# Fitting a nanobody to a DUF6922 protein

How does a binder cover a helical surface where aromatic and aliphatic side chains lie beside charged groups and exposed backbone? Burying the oily parts is favorable, but polar groups stripped of water need new partners. Here that surface belongs to a DUF6922 domain-containing protein from the Microgenomates group, and the binder is a nanobody. All structures and outcomes are predictions, with no binding measurements behind them.

Target: MGMVPKRLQAVLWSVGTDKLDLQRDKDYIIHQILAYGRWEDIKWLFSTYGMSQVKDVFVKHPAKDYYPAGFKFVSKILLRVGDALDFQKYDRFAPRVIG

Starting nanobody: QVQLQESGGGLVQPGGSLRLSCAASGDTSNIFLSGWYRQAPGHQRELVAVKYFDGETDYTESVKGRFTISRDNARKMVYLQMNSLKPEDTAVYYCNAAVFRGRGRYNDGDKYWGQGTQVTVSS

Computed backbone of the complex, before any changes:
């Protein structure tokens, strides 16, 4: 895998792109770009990880980064994954689970 | 903004073939989904075929094996090859594109439509 392009810094705002690792930081990179990326960023994501890896992370490693409309767009249209997903696990504004 | 223009419709005998074309113009760089819909008189517009950004396709059951959607990105064209045409395929066919739209907080798509081209399958 290559380096994270510097142009992605605006969407990958938590860590400098020169410090990101494509394997170590995969879950962060995928969710940030799916939730907030421009179309060029989303295309880079799929060319870098492939559809299978992006789906796997999205389904198996949810992150609370999404608004309702964004979650629907990503799940139903981009990834075409389904009706079994619990939006609460992805909801940016869902209450934190204590314990 | 995207403009879509269909062509290639016409009158054809049952069992015949037609190829529909859809030319896209304007701001086409963010199209992530292309498709064909059809509408027969007295019916709602129905999906016929869709091609996703990753190259996957889907078809309504009644056209599987007979119709093929394809895309030429260099020419900004989407095609529908229609083989083994039946009278039931008679309809106005519409090209559709969905264009990615970032809204600062979430992403979605805006849909655009062509004017339609008539396909008539009759002896």
């Amino acid at each position: 895998m290559g380096m994270v392009p510097k142009r992605l810094q605006a969407v990958l705002w938590s860590v400098g792109t020169d410090k990101l690792d494509l394997q170590r930081d995969k879950d962060y990179i995928i969710h940030q770009i799916l939730a907030y990326g421009r179309w060029e960023d989303i295309k880079w994501l799929f060319s870098t990880y492939g559809m299978s890896q992006v789906k796997d992370v999205f389904v198996k490693h949810p992150a609370k980064d999404y608004y309702p409309a964004g979650f629907k767009f990503v799940s139903k249209i981009l990834l075409r994954v389904g009706d079994a997903l619990d939006f609460q696990k992805y909801d940016r504004f869902a209450p934190r689970v204590i314990g | 903004q995207v403009q879509l223009q269909e062509s290639g419709g016409g009158l054809v005998q049952p069992g015949g073939s037609l190829r529909l074309s859809c030319a896209a113009s304007g701001d086409t760089s963010n199209i992530f989904l292309s498709g064909w819909y059809r509408q027969a008189p007295g019916h709602q517009r129905e999906l016929v075929a869709v091609k996703y950004f990753d190259g996957e396709t889907d078809y309504t059951e009644s056209v599987k094996g007979r119709f093929t959607i394809s895309r030429d990105n260099a020419r900004k064209m989407v095609y529908l090859q229609m083989n083994s045409l039946k009278p039931e395929d008679t309809a106005v066919y519409y090209c559709n594109a969905a264009v990615f739209r970032g809204r600062g907080r979430y992403n979605d798509g805006d849909k655009y439509w062509g004017q339609g081209t008539q396909v008539t399958v009759s002896s």

Numbering is sequential along each chain, and residues are the nanobody's unless marked as the target's. Each variant is made from and compared with the reference, the best design so far.

## CDR3 and the CDR2 edge

Problem 1. Tyr52 touches target Arg80, and Tyr106 meets target Tyr67 and Ala69. What does Tyr52→Gly/Tyr106→Trp do?

Solution. The variant ranks far lower. Its placement is too uncertain for contacts to explain why.

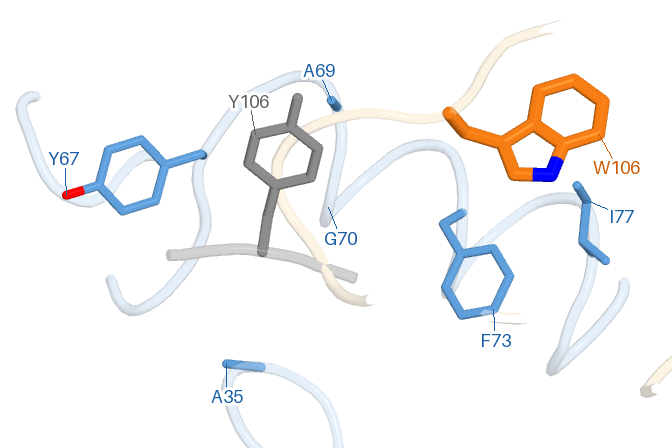
Tyr106→Trp, overlaid on the earlier pose near target Tyr67 and Ala69, with the old side chain gray, the new orange and the target blue. Each close-up shows one of several predicted models, with close polar atoms joined by dashes; some don't hold up in repeat predictions, and the text doesn't count them.

Problem 2. Arg105 hydrogen-bonds to target Tyr67, which Tyr106 also touches. How does Arg105→Tyr/Tyr106→Leu fare?

Solution. The ranking hardly moves. Tyr105 finds no lasting partner, but Leu106 reaches target Phe73 and Arg103 bonds to the backbone of target Ile33, perhaps compensating.

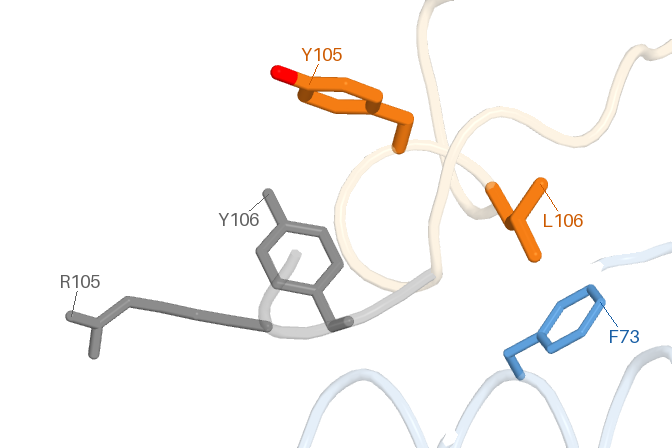
Arg105→Tyr/Tyr106→Leu near target Phe73, with the old binder overlaid on the new pose.

Problem 3. Tyr106 lies against target Tyr67 and Ala69, while Gly109 grazes target Phe73. What follows from Tyr106→Gly/Gly109→Tyr?

Solution. The modelled interaction gets stronger, making this the reference. Gly106 only brushes target Ala69, but Tyr109 covers target Phe73 and Ile77, and Asp108 also reaches that phenylalanine. The ring may bury more oily surface from its new position, though the glycine could help too.

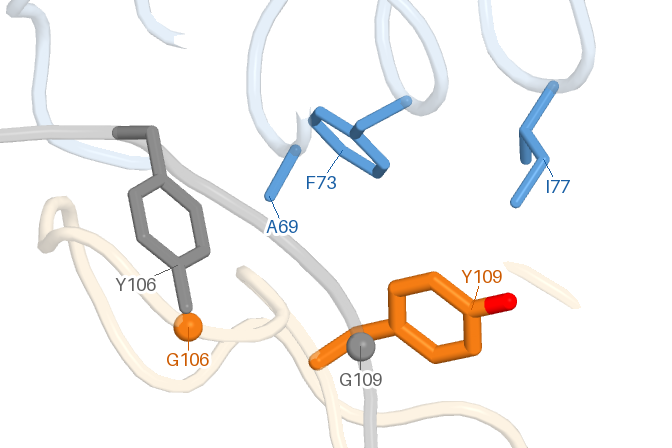
Tyr106→Gly/Gly109→Tyr near target Ala69, Phe73 and Ile77, with the old binder overlaid on the new pose.

Problem 4. Tyr52 rests on target Arg80, and Asn107 now skims target Ala69. What about Tyr52→Asn/Asn107→Pro?

Solution. Predicted binding is far worse, and the pose shifts. Asn52 still meets target Arg80, whose salt bridge passes from Asp54 to Asp58. Pro107 touches target Gly70 and Phe73, while Arg103 loses hydrogen bonds to the target backbone, a possible cost.

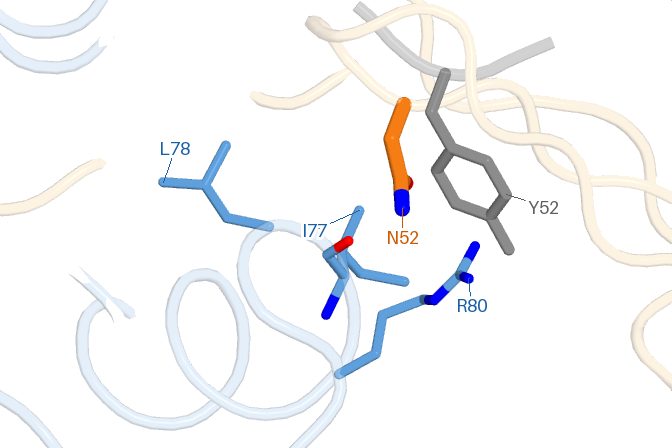
Tyr52→Asn near target Ile77, Leu78 and Arg80.

Problem 5. Arg103 hydrogen-bonds to the backbone of target Leu34, Ala35 and Gly37; Gly106 grazes target Ala69. How does Arg103→Thr/Gly106→Ala compare?

Solution. It ranks lower. Thr103 is probably too short to make those bonds, Ala106 adds no real contact, and Asp108 leaves target Phe73.

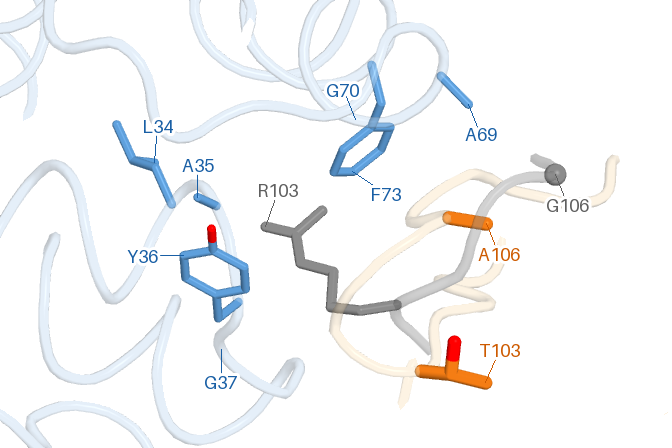
Arg103→Thr/Gly106→Ala near target Leu34, Ala35, Gly37 and Ala69.

## Around target Trp39 and Ile77

Problem 6. Phe32 contacts target Trp39, Phe73 and Ile77, and Tyr52 contacts target Arg80. What comes of Phe32→Val/Tyr52→Asn?

Solution. This variant is predicted to bind better and becomes the reference. In a shifted pose, Val32 keeps those partners and adds target Leu78, while Asn52 makes only glancing contacts. Leu33 and Val50 meet target Arg80, which loses its salt bridges to Asp54 and Glu56. Smaller side chains may allow a closer nonpolar fit. Asn52 also appeared in variant 4, so context seems to matter.

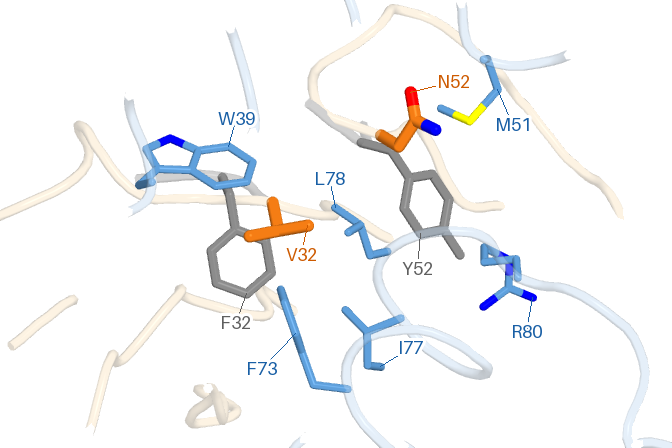
Phe32→Val/Tyr52→Asn near target Trp39, Phe73, Ile77, Leu78 and Arg80.

Problem 7. Ala98 brushes target Ile77, and Phe100 sits among target Arg38, Trp39, Ile42 and Phe73. What does Ala98→Leu/Phe100→Val do?

Solution. The modelled interaction weakens. Leu98 presses on target Ile77, but Leu33 and Val50 lose contacts, and Val100 reaches only target Trp39 and Phe73. Valine probably underfills the space, and leucine may crowd its neighbors.

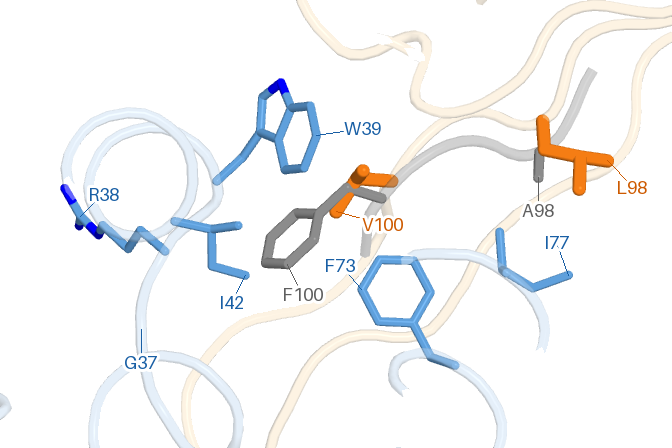
Ala98→Leu/Phe100→Val near target Arg38, Trp39, Ile42, Phe73 and Ile77.

Problem 8. Phe53 nestles against target Trp39, Phe46, Met51 and Leu78; Gly106 skims target Ala35, Tyr36 and Tyr67. Where does Phe53→Gly/Gly106→Asn rank?

Solution. It ranks lower. Asn106 meets target Tyr67, but Gly53 holds nothing, probably leaving a hydrophobic pocket empty.

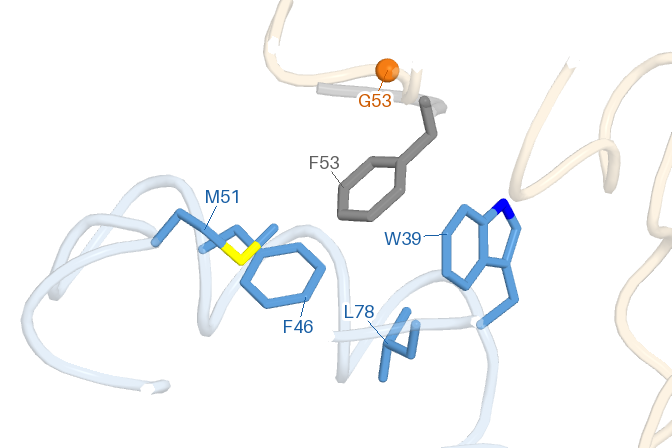
Phe53→Gly near target Trp39, Phe46, Met51 and Leu78.

Problem 9. Asn107 now hydrogen-bonds to the backbone of target Leu34, Ala35, Gly37 and Gly70. Tyr109 covers target Lys72, Phe73 and Ile77. What follows from Asn107→Ser/Tyr109→Leu?

Solution. The variant is predicted to bind worse. The pose moves, Ser107 loses those bonds, Leu109 misses target Lys72, and Val32 leaves target Phe73, Ile77 and Leu78. Regained polar contacts from Asp54 and Arg103 apparently do not compensate.

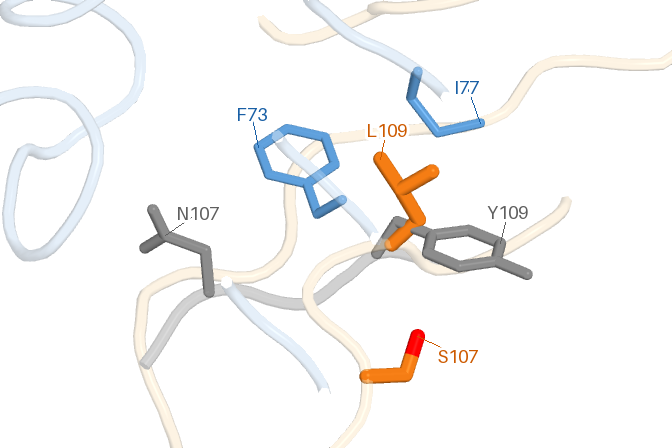
Asn107→Ser/Tyr109→Leu near target Phe73 and Ile77, with the old binder overlaid on the new pose.

Problem 10. Leu33 touches target Ile77 and Arg80, and Phe100 sits by target Trp39 and Ile42. How does Leu33→Phe/Phe100→Tyr fare?

Solution. The modelled interaction gets far weaker. Tyr100 keeps its neighbors and bonds to the backbone of target Gly37, but Phe33 misses target Arg80, and Phe53 and Asp54 leave target Met51. The added bulk may unseat the binder.

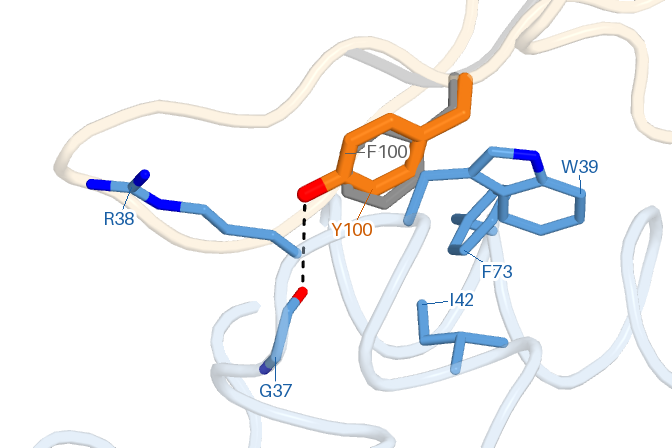
Phe100→Tyr near target Gly37, Arg38, Trp39, Ile42 and Phe73.

## The target Met51 and Phe73 patches

Problem 11. Asp54 touches target Met51, and Tyr109 spans target Lys72, Phe73 and Ile77. What does Asp54→Val/Tyr109→Phe change?

Solution. Predicted binding is about the same. Val54 only grazes target Phe46 and Met51. Phe109 keeps the tyrosine's partners, suggesting that the hydroxyl is dispensable.

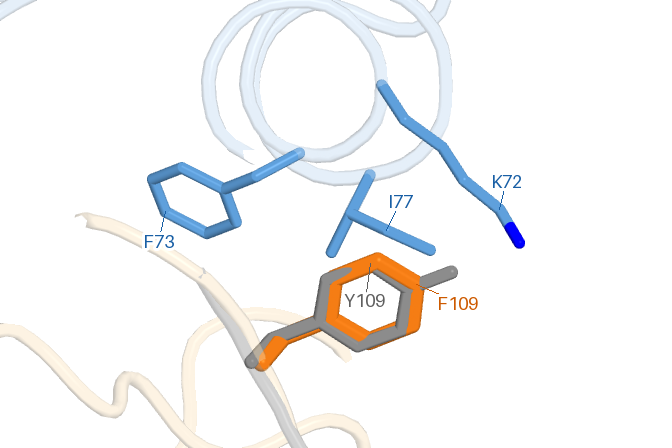
Tyr109→Phe near target Lys72, Phe73 and Ile77.

Problem 12. Asn30 lies on target Trp39, which Phe53 contacts along with target Phe46, Met51 and Leu78. What about Asn30→Thr/Phe53→Leu?

Solution. This pair ranks far lower. Thr30 retains its contact, but Leu53 no longer reaches target Met51 or Leu78. Hydrophobicity without the ring's reach seems insufficient, although the threonine may share the cost.

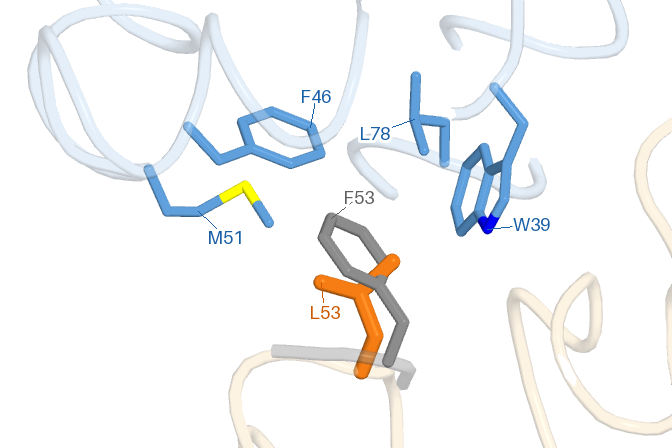
Phe53→Leu near target Trp39, Phe46, Met51 and Leu78.

Problem 13. Asp58 brushes target Arg80, and Tyr109 lies across target Lys72, Phe73 and Ile77. How does Asp58→Lys/Tyr109→Asp compare?

Solution. It is predicted to bind far worse. The pose shifts, and neither new residue keeps a steady partner. A carboxylate suits an oily patch poorly, and lysine may be repelled by the arginine.

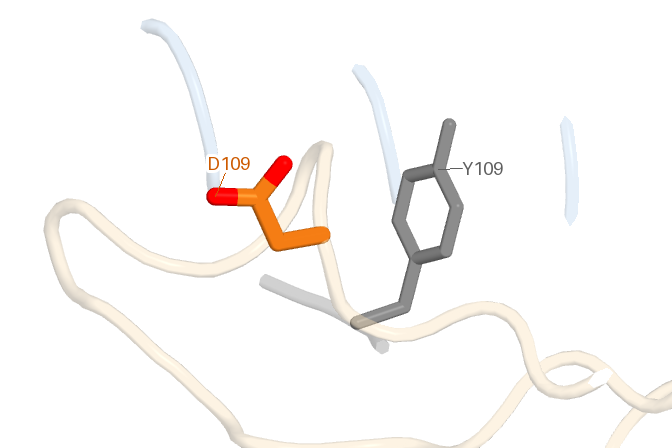
Tyr109→Asp, with the old binder overlaid on the new pose and no target residue close enough to draw.

## The target's Gly37 loop and the rim

Problem 14. Gly102 has no stable partner, while Asn107 bonds to the target backbone and touches target Phe73. What comes of Gly102→Leu/Asn107→Pro?

Solution. The variant ranks higher and is the new reference. Leu102 leans on target Arg38, and Pro107 exchanges hydrogen bonds for contact with target Ala35 and Tyr36, still touching target Phe73. Extra burial or a stiffer loop may help, but proline's poor showing in variant 4 cautions against crediting it alone.

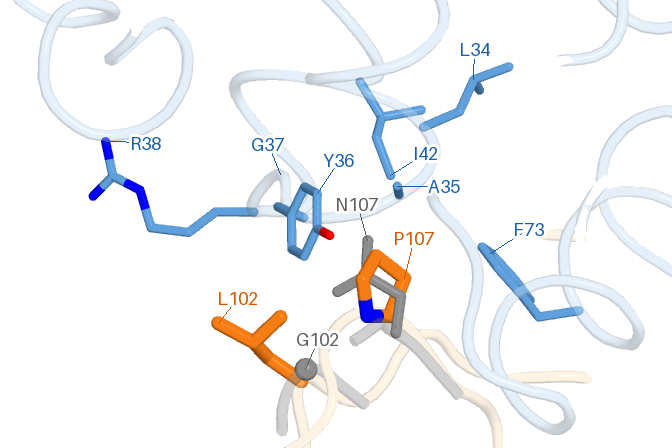
Gly102→Leu/Asn107→Pro near target Ala35, Tyr36, Arg38 and Phe73.

Problem 15. Glu56 touches target Met51 and forms a salt bridge with target Lys55; Phe100 sits by target Trp39 and Ile42. What does Glu56→Ser/Phe100→Tyr do?

Solution. The modelled interaction gets weaker. Ser56 loses both contacts, and Tyr100 again bonds to the backbone of target Gly37. The missing salt bridge may matter, and the hydroxyl may cost more to bury than its bond repays.

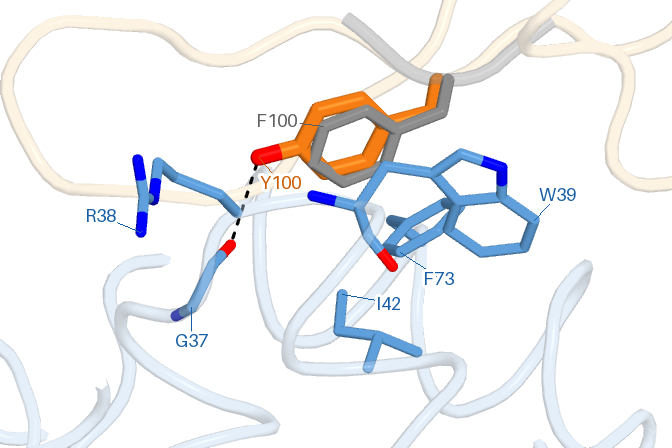
Phe100→Tyr near target Gly37, Arg38, Trp39, Ile42 and Phe73.

Problem 16. Asp54 meets target Met51, and Pro107 meets target Ala35, Tyr36 and Phe73. Where does Asp54→Asn/Pro107→Ser rank?

Solution. It ranks about level. Asn54 keeps its contact, Ser107 hydrogen-bonds to the target backbone, and Leu102 spreads onto target Tyr36 and Gly37. Unlike in variant 9, serine finds bonds, which may replace proline's contribution.

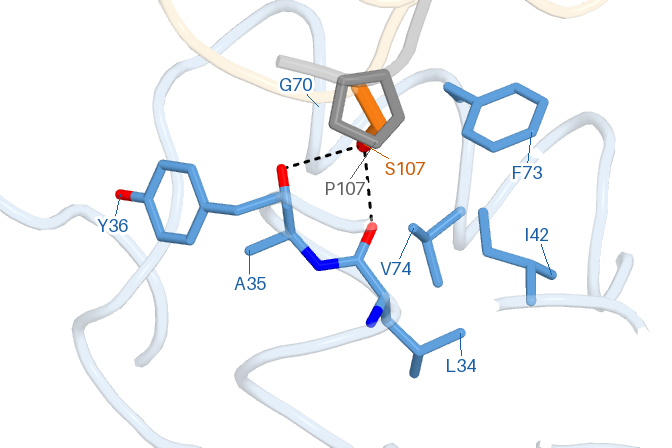
Pro107→Ser near target Leu34, Ala35, Gly70 and Phe73.

Problem 17. Arg105 rests on target Tyr67, and Tyr109 on target Phe73 and Ile77. What follows from Arg105→Ser/Tyr109→His?

Solution. The modelled interaction is essentially unchanged. Both new residues keep those partners, so a smaller ring apparently suffices at 109.

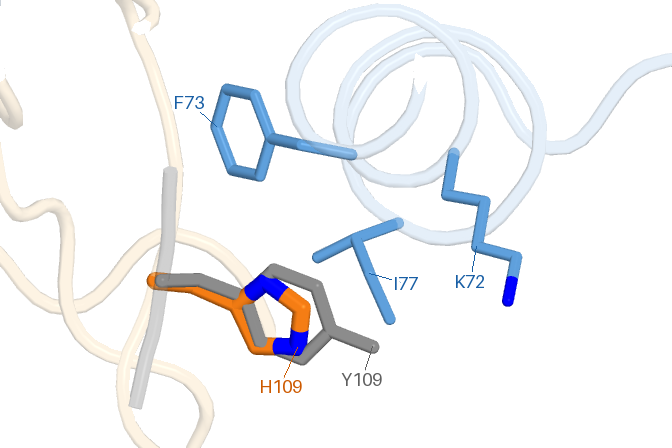
Tyr109→His near target Lys72, Phe73 and Ile77.

Problem 18. Leu33 contacts target Ile77 and Arg80, and Asp54 contacts target Met51. How does Leu33→His/Asp54→Tyr fare?

Solution. Predicted binding stays similar. Tyr54 adds target Phe46 and Gly50 and bonds to the backbone of target Met51. However, Phe53 leaves that methionine and His33 loses target Arg80, so the changes may cancel.

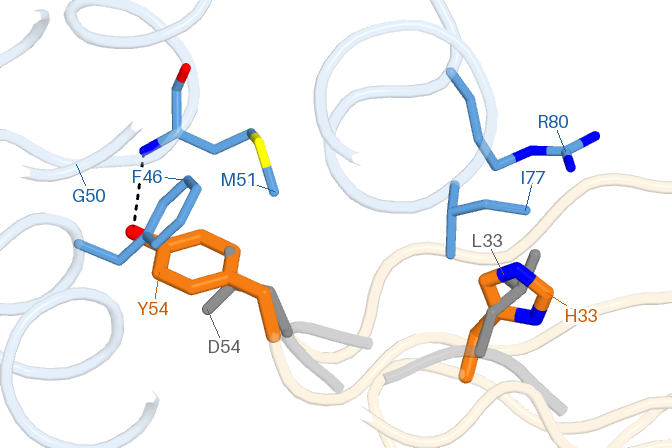
Leu33→His/Asp54→Tyr near target Phe46, Gly50, Met51, Ile77 and Arg80.

## What this target wants

Variant 14 is the best design, carrying Phe32→Val/Tyr52→Asn/Gly102→Leu/Tyr106→Gly/Asn107→Pro/Gly109→Tyr. It ranks far higher than the start, and its interface is predicted with confidence.

Final nanobody: QVQLQESGGGLVQPGGSLRLSCAASGDTSNIVLSGWYRQAPGHQRELVAVKNFDGETDYTESVKGRFTISRDNARKMVYLQMNSLKPEDTAVYYCNAAVFRLRGRGPDYDKYWGQGTQVTVSS

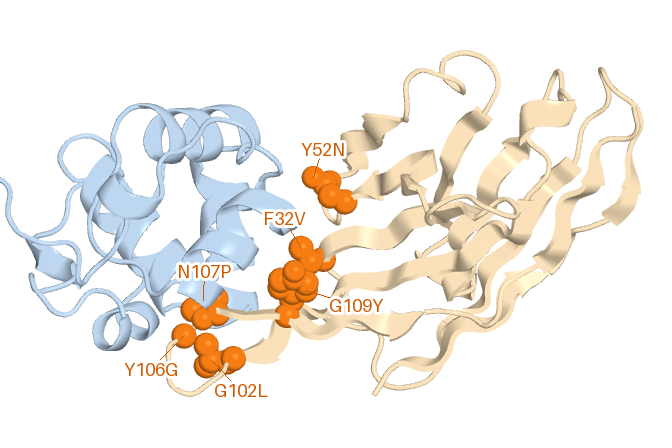
The final complex, with the target pale blue, the nanobody pale orange and side chains changed from the start as orange spheres.

Because edits came in pairs, preferences at single positions are inferences. The predictions favor a hydrophobic core: Phe53 against target Trp39, Phe46, Met51 and Leu78, Phe100 against target Arg38, Trp39, Ile42 and Phe73, and compact Val32 with Leu33 by target Ile77. They also favor an aromatic ring at 109 over target Phe73 and Ile77, Leu102 beside target Arg38, proline or serine at 107 alongside that leucine, and Glu56 near target Lys55. Positions 54 and 105 appear tolerant.

The predictions argue against shrinking Phe53 or Phe100, adding a hydroxyl at 100, or placing an acid at 109, and against trading nonpolar coverage for salt bridges to target Arg80.